# An antibody Fv against a Kribbella recombinase family protein

Target, a Kribbella recombinase family protein or one domain of it: MTIIHGEIMEIKKPTRPFVAIYLRELKPMTASEMAHATSFLMTRARRRGFNPDEVEIFVEKLETAPAAFQKMADKLTERGERVMMIPSIKDLDGLGSPPLAVIEALTADRVEVLITGPVT

Starting Fv: VH: EVQLVESGGGLVQPGGSLRLSCAASGFTFSDSAMHWVRQAPGKGLEWVAYIDLDGDSKYYADSVKGRFTISADTSKNTAYLQMNSLRAEDTAVYYCARNDYKRLSAAFFYWGQGTLVTVSS VL: DIQMTQSPSSLSASVGDRVTITCRASQSRFTTLAWYQQKPGKAPKLLIYSTDKLQSGVPSRFSGSRSGTDFTLTISSLQPEDFATYYCQQANINPFTFGQGTKVEIK

This is the structural model for those sequences.
């Protein structure tokens, strides 16, 4: 249900095995808003050739931060190919270091960081 | 062309205060973070403070926590470093420096020319 | 905090020499380095970011590399304009720390 012909959305045979998607719930989201955000990010992962069965979305709530980030980082270090997707650099605010420092730390541990653009 | 120009340095007595300014031009101020880095005469570089694009997130080196305050005025494309309770060991050239968010790197891509602060009786 | 131990503190070399400068980080995980060149009376200039990426406008004789906790800046063929002090910096983990510097002198 994620591919619409004629919307410049192409389904490629997956060539990449796994991606972690990090999504901040900066304000409470309705179930509809969360479903939309999830669909948007899944489409972006598919366009990059990731296997939809191997995509995992980590939702960080303000009151439990940075628990989801820590769980995501742990799972990434178990992988040979380490890929994280985020909507924007600002999604990495509040982790105890500047967002660019967080990105470079992840890159130092061979994590490829992909920025999709804000959920629309 | 990106340019950063520091001002506000000078001679001050121990316990005194100074306010440094870093005027930026050649890019949108909100596109990156601003740092202050200092260098004591004949010594190496020491990172001092950080402020993000919106001024919401600030970090300081332990050596200056509680004494220095970083701030920004985006309408003037200017960052500030308010330095209070100055000590002799704060004597240094103070540089402002910036990241480049397009590179996804925390390295300092842009530097000002520096302004000298001398803390002496 | 990540400690950076830069070596040597100074070196002398001839034009055309291959020069290497090393920074050892106190940990290998989550560490990348930037390298800066500074000439007397001037602000530092970025040479290498993210361990091995060459900044725009920097000559290709400069390169960065890593082996475990040892990070290296290499100048493949030293030129007269490369006389300067070089600093490494980790910018991943607050507080951001610099190496002590290496002064490169032309024989």
């Amino acid at each position: 249900m994620t591919i619409i012909h004629g919307e410049i959305m192409e389904i490629k045979k997956p060539t990449r095995p796994f991606v972690a998607i990090y999504l901040r719930e900066l304000k409470p989201m309705t179930a509809s808003e969360m479903a939309h955000a999830t669909s948007f990010l899944m489409t972006r992962a598919r366009r990059r050739g990731f296997n939809p069965d191997e995509v995992e979305i980590f939702v960080e709530k303000l009151e439990t931060a940075p628990a989801a980030f820590q769980k995501m980082a742990d799972k990434l270090t178990e992988r040979g190919e380490r890929v994280m997707m985020i909507p924007s650099i600002k999604d990495l605010d509040g982790l105890g270091s500047p967002p660019l420092a967080v990105i470079e730390a992840l890159t130092a541990d061979r994590v490829e960081v992909l920025i999709t653009g804000p959920v629309t | 062309e990106v340019q950063l120009v520091e001002s506000g340095g000078g001679l001050v007595q121990p316990g005194g205060s100074l306010r440094l300014s870093c005027a930026a031009s050649g890019f949108t101020f909100s596109d990156s973070a601003m740092h202050w880095v200092r260098q004591a005469p004949g010594k190496g570089l020491e990172w001092v403070a950080y402020i993000d694009l919106d001024g919401d997130s600030k970090y300081y080196a332990d050596s200056v926590k509680g004494r220095f305050t970083i701030s920004a005025d985006t309408s003037k494309n200017t960052a500030y470093l308010q330095m209070n309770s100055l000590r002799a060991e704060d004597t240094a050239v103070y540089y402002c420096a910036r990241n480049d968010y397009k590179r996804l790197s925390a390295a300092f891509f842009y530097w000002g020319q520096g302004t000298l602060v001398t803390v002496s009786s | 905090d990540i400690q950076m131990t830069q070596s040597p503190s100074s070196l002398s070399a001839s034009v055309g020499d291959r020069v290497t400068i090393t920074c050892r980080a106190s940990q290998s995980r989550f560490t990348t380095l930037a390298w800066y060149q500074q000439k007397p009376g001037k602000a530092p200039k970025l040479l290498i970011y993210s361990t091995d990426k060459l900044q725009s406008g920097v000559p290709s004789r400069f390169s960065g590399s890593r082996s475990g906790t040892d990070f290296t800046l290499t100048i493949s063929s030293l030129q007269p304009e490369d006389f300067a002090t070089y600093y490494c910096q980790q910018a991943n983990i607050n507080p951001f720390t610099f190496g002590q510097g290496t002064k490169v002198e032309i024989k």

The site comprises the target's helical I89 and K90, a loop from D93 to P98, a helix from P99 to D109, and nearby T77 and I115. Numbering is sequential along each chain, not by antibody convention. All structures and outcomes here are model predictions, untested by experiment. Each step is compared with the parent sequence, the best design up to that point.

## The target helix and the loop before it

Step 1, heavy A106E + light F30Y, scores below the parent sequence. Heavy A106 packs against target L100 and A101 and hydrogen-bonds to E104 through its backbone, while light F30 lies on target A105 and D109. The variant has no reliable pose. A glutamate beside target E104 may be repelled, but the two mutations cannot be judged separately.

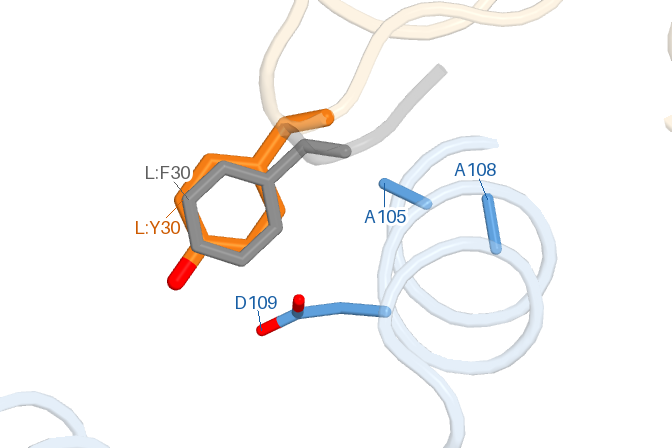
Light F30Y beside target A105, A108 and D109, with the old side chain gray, the new one orange and the target blue. Throughout, dashed lines are the polar contacts of just the one model drawn; only those that persist from model to model count as bonds in the text.

In step 2, heavy D52N leaves computed binding about level. The aspartate in CDR-H2 sits near the like-charged target D93, which the neutral asparagine only grazes. Any repulsion there seems to cost little, and the parent sequence stays.

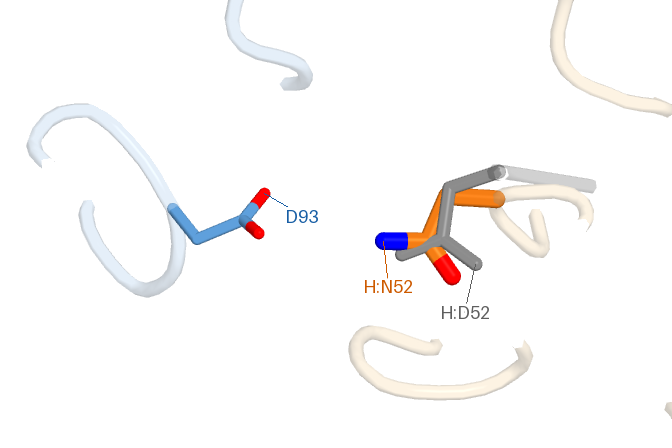
Heavy D52N beside target D93.

With heavy S105R + A107N in step 3, computed binding goes down sharply. Heavy S105 in CDR-H3 hydrogen-bonds to target E104, and heavy A107 only brushes it. Arginine complements that acid in charge, but one or both larger side chains may not fit; the model finds no dependable pose.

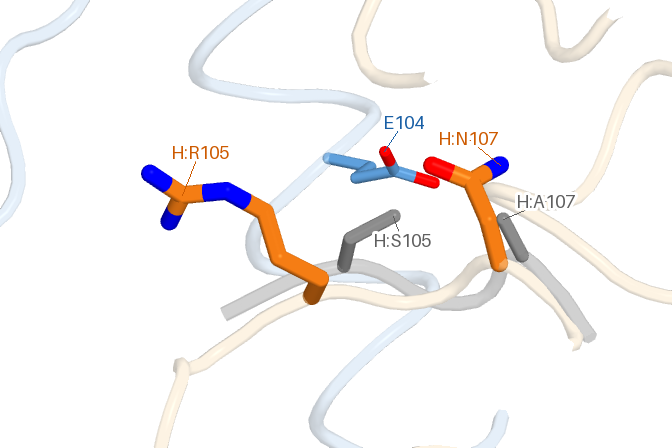
Heavy S105R + A107N laid onto the parent pose, with target E104.

## The nonpolar surface around target P98 and I89

Step 4, light F96V, lowers computed binding. The CDR-L3 phenylalanine covers target P98 and A101. Valine is also hydrophobic but probably too short to reach them, although the variant's placement is uncertain.

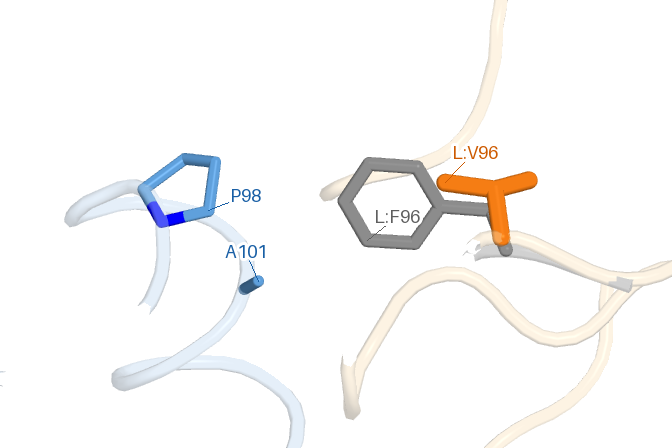
Light F96V laid onto the parent pose, with target P98 and A101.

Heavy Y50K + A106I, step 5, scores far below the parent sequence. Lysine replaces a CDR-H2 ring resting on target P98, and isoleucine adds bulk against target L100 and A101. Either could disrupt packing, and no trustworthy pose emerges.

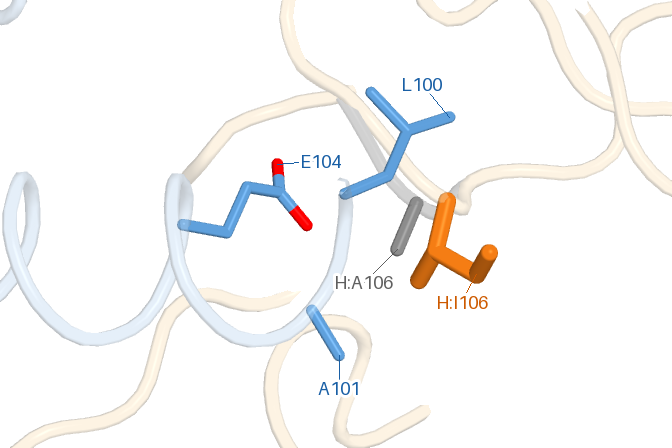
Heavy A106I laid onto the parent pose, with target L100, A101 and E104.

In step 6, heavy L104F sends computed binding down. The CDR-H3 leucine nestles among target I89, I103 and I115. Phenylalanine preserves the nonpolar character, so its rigid, larger shape is the likely problem, though the variant cannot be placed with confidence.

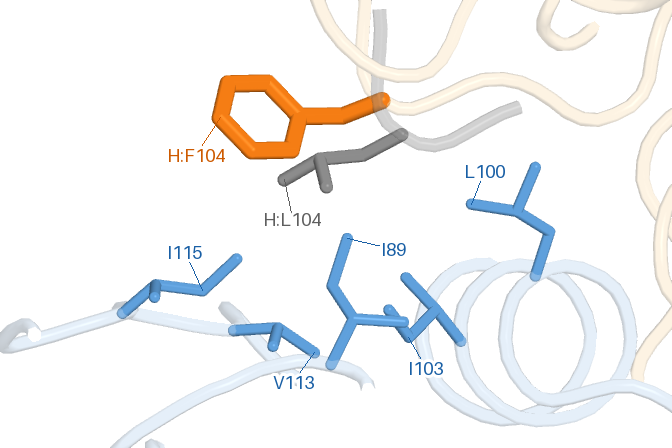
Heavy L104F laid onto the parent pose, with target I89, L100, I103, V113 and I115.

## CDR-L1 and the heavy-chain contacts

Light F30G, step 7, raises computed binding and is carried forward. The ring packs on target A105 and D109, whereas glycine only skims these and A108. Lost packing does not explain a gain; removing a bulky group beside an acid, or freeing the CDR-L1 backbone, may let the loop settle.

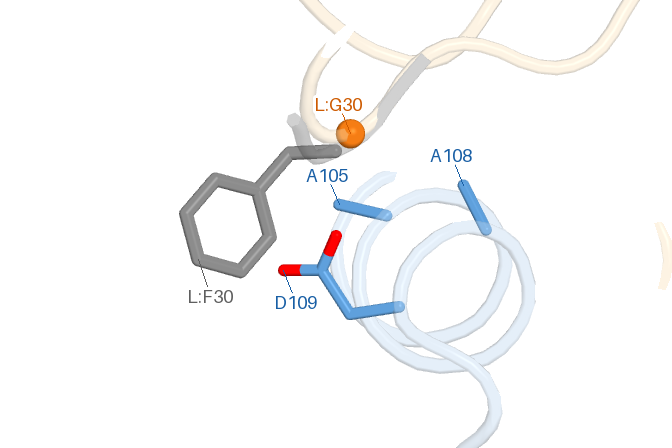
Light F30G beside target A105, A108 and D109.

Step 8, heavy Y59L + S105G, scores far below the new parent sequence. Heavy Y59 lies along target G96, S97 and P98 and hydrogen-bonds to the S97 backbone, while heavy S105 bonds to target E104. Both hydroxyls are removed together, so neither can be singled out, and the pose is unresolved.

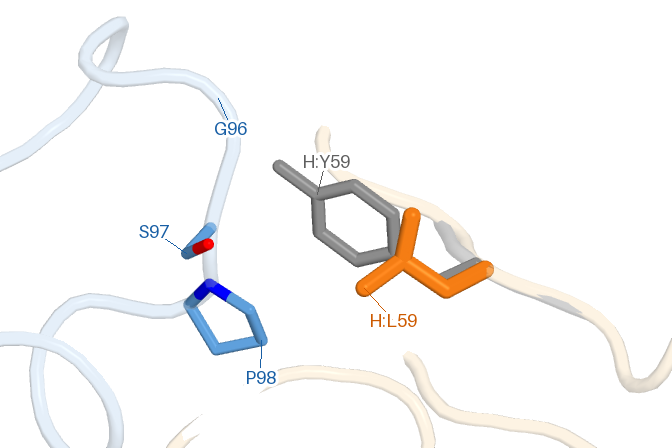
Heavy Y59L laid onto the parent pose, with target G96, S97 and P98.

With light T32P in step 9, computed binding goes down. The threonine hydrogen-bonds to target E104 and packs on A108; proline merely packs on E104. Light N92 also loses its hold on that glutamate. Heavy A106 gains packing on target A101, and light S50 a backbone bond to E104, apparently without compensating. Proline's rigidity may distort CDR-L1.

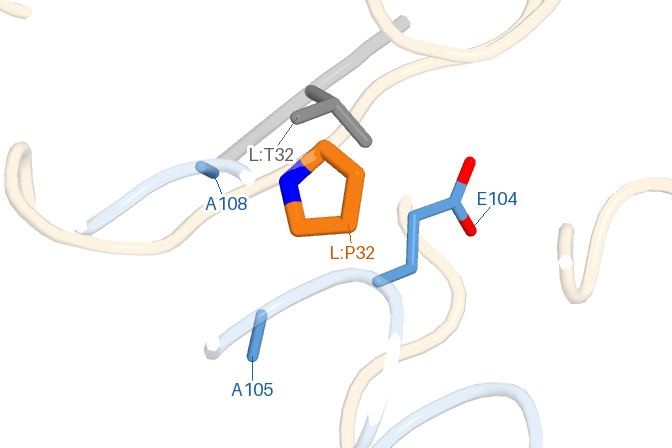
Light T32P beside target E104, A105 and A108.

Step 10, heavy A106T, brings a large drop in computed binding. In this parent sequence, the alanine presses on target L100 and E104 while its backbone bonds to E104. Even threonine leaves no credible pose, suggesting very little room. That would also fit the glutamate and isoleucine variants.

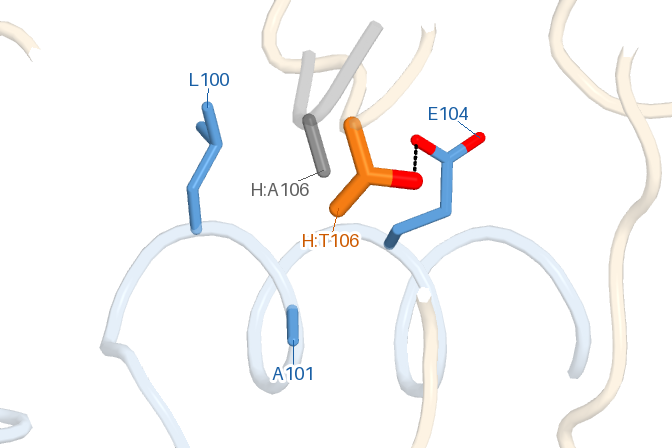
Heavy A106T beside target L100, A101 and E104.

## CDR-L3 and the surroundings of target P98

In step 11, light N92G scores above the parent sequence and replaces it. The asparagine packs on target E104 and bonds to its backbone; glycine makes only faint contact with target A101, E104 and A105. Light P95 now packs on target A101, and light T32 trades its hydrogen bond to E104 for packing. A closer fit of the light chain may outweigh the lost bonds.

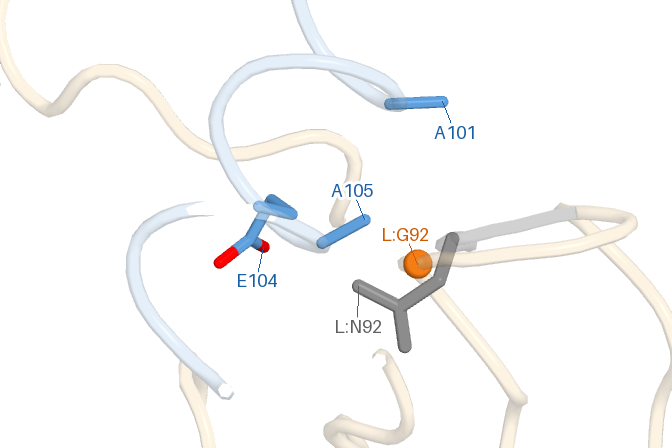
Light N92G beside target A101, E104 and A105.

Light N94V, step 12, makes little difference to computed binding and is not kept. Valine reaches target P98, where asparagine has no lasting contact. Meanwhile light F96 takes over from light P95 on target A101, so the added packing may amount to a rearrangement.

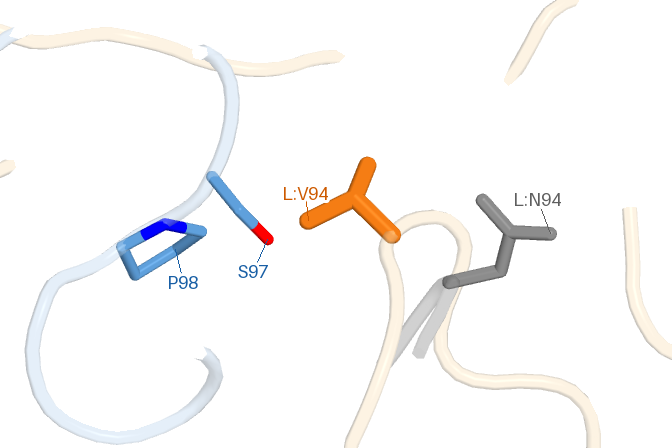
Light N94V beside target S97 and P98.

Computed binding goes down steeply with heavy Y50D in step 13. The tyrosine's packing on target P98 gives way to a short, charged side chain, and the model cannot settle on a pose. Together with the lysine variant, this suggests that the proline is better met by a ring than by a charge.

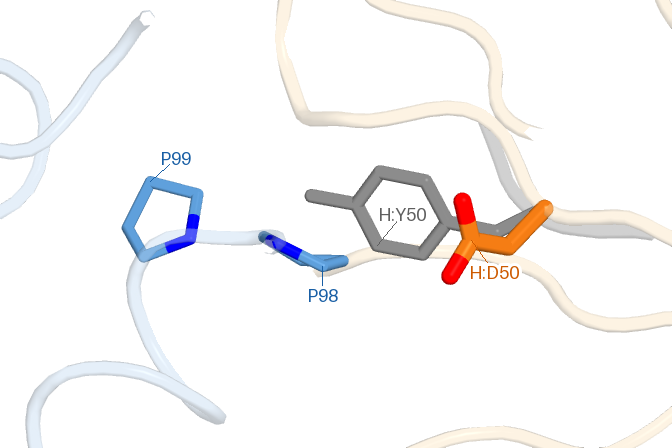
Heavy Y50D beside target P98 and P99.

## The acidic residues D93, E104 and D109 of the target

Step 14, heavy G55S + light T32S, raises computed binding and becomes the parent sequence. Heavy S55 hydrogen-bonds to target D93, where glycine has no steady contact. Light T32 packs on target E104 and A108; serine gives up A108 but both packs on and bonds to E104. In addition, heavy S57 bonds to target D93, heavy Y59 bonds to the target G96 backbone, and light A91 packs on target E104. Small hydroxyl donors plausibly suit both acids, but the credit cannot be divided.

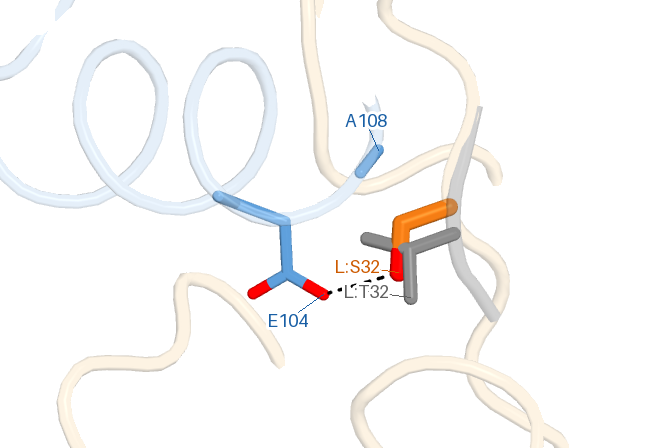
Light T32S beside target E104 and A108.

Heavy R103K + light T31V, step 15, scores about even with the parent sequence, which is retained. Neither basic side chain engages the target steadily, and both threonine and valine only graze target A108. These positions appear peripheral.

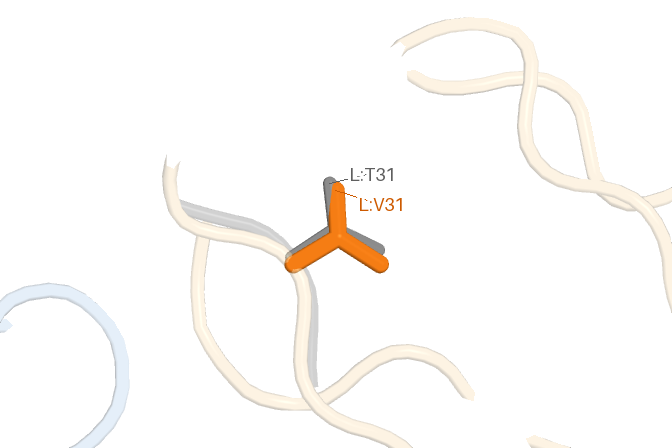
Light T31V, with no target residue close enough to be drawn.

In step 16, light G30Q leaves computed binding essentially unchanged and is not adopted. Glutamine keeps the glycine's backbone hydrogen bond to target D109 and adds packing on A105. Glycine is thus not essential, and the gain in step 7 more likely reflects removal of the ring.

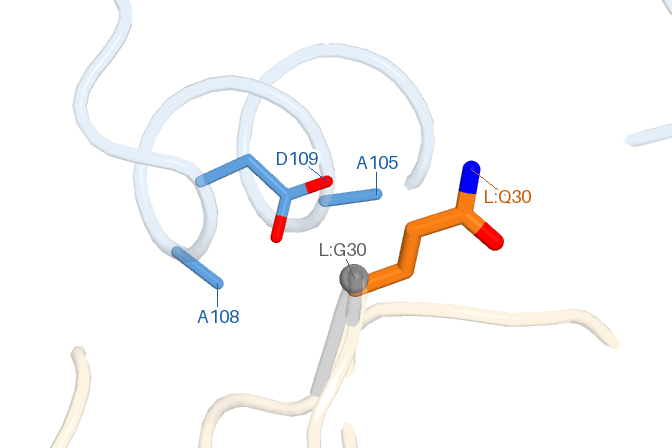
Light G30Q beside target A105, A108 and D109.

## The assembled interface

The best design comes from step 14 and carries heavy G55S and light F30G + T32S + N92G. It scores far above the starting Fv, with a moderately confident predicted interface.

Final Fv: VH: EVQLVESGGGLVQPGGSLRLSCAASGFTFSDSAMHWVRQAPGKGLEWVAYIDLDSDSKYYADSVKGRFTISADTSKNTAYLQMNSLRAEDTAVYYCARNDYKRLSAAFFYWGQGTLVTVSS VL: DIQMTQSPSSLSASVGDRVTITCRASQSRGTSLAWYQQKPGKAPKLLIYSTDKLQSGVPSRFSGSRSGTDFTLTISSLQPEDFATYYCQQAGINPFTFGQGTKVEIK

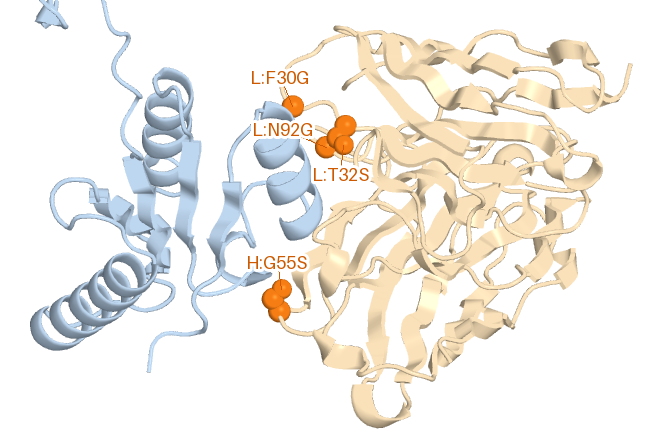
The final complex, with the target pale blue, the binder pale orange and side chains that differ from the start as orange spheres.

The predictions favor fitted nonpolar contacts bordered by small polar groups. Target P98 and the adjoining loop are best covered by aromatic rings at heavy Y50 and light F96, and probably heavy Y59. The patch of target I89, I103 and I115 prefers leucine to phenylalanine at heavy 104. Heavy N99 and Y101 cover target L100, though neither is varied.

Target E104 is the polar hub, held by serines at heavy 105, light 32 and light 50 and by the backbone of heavy A106. Heavy S55 and S57 serve target D93. Salt bridges from heavy D54 to target K90 and from light R29 to target D109, also unvaried, flank the site.

Along the target helix, the predictions favor alanine at heavy 106, glycine at light 92, and glycine or glutamine at light 30. They disfavor extra bulk at heavy 106, a charge at heavy 50, a ring at light 30 and proline at light 32.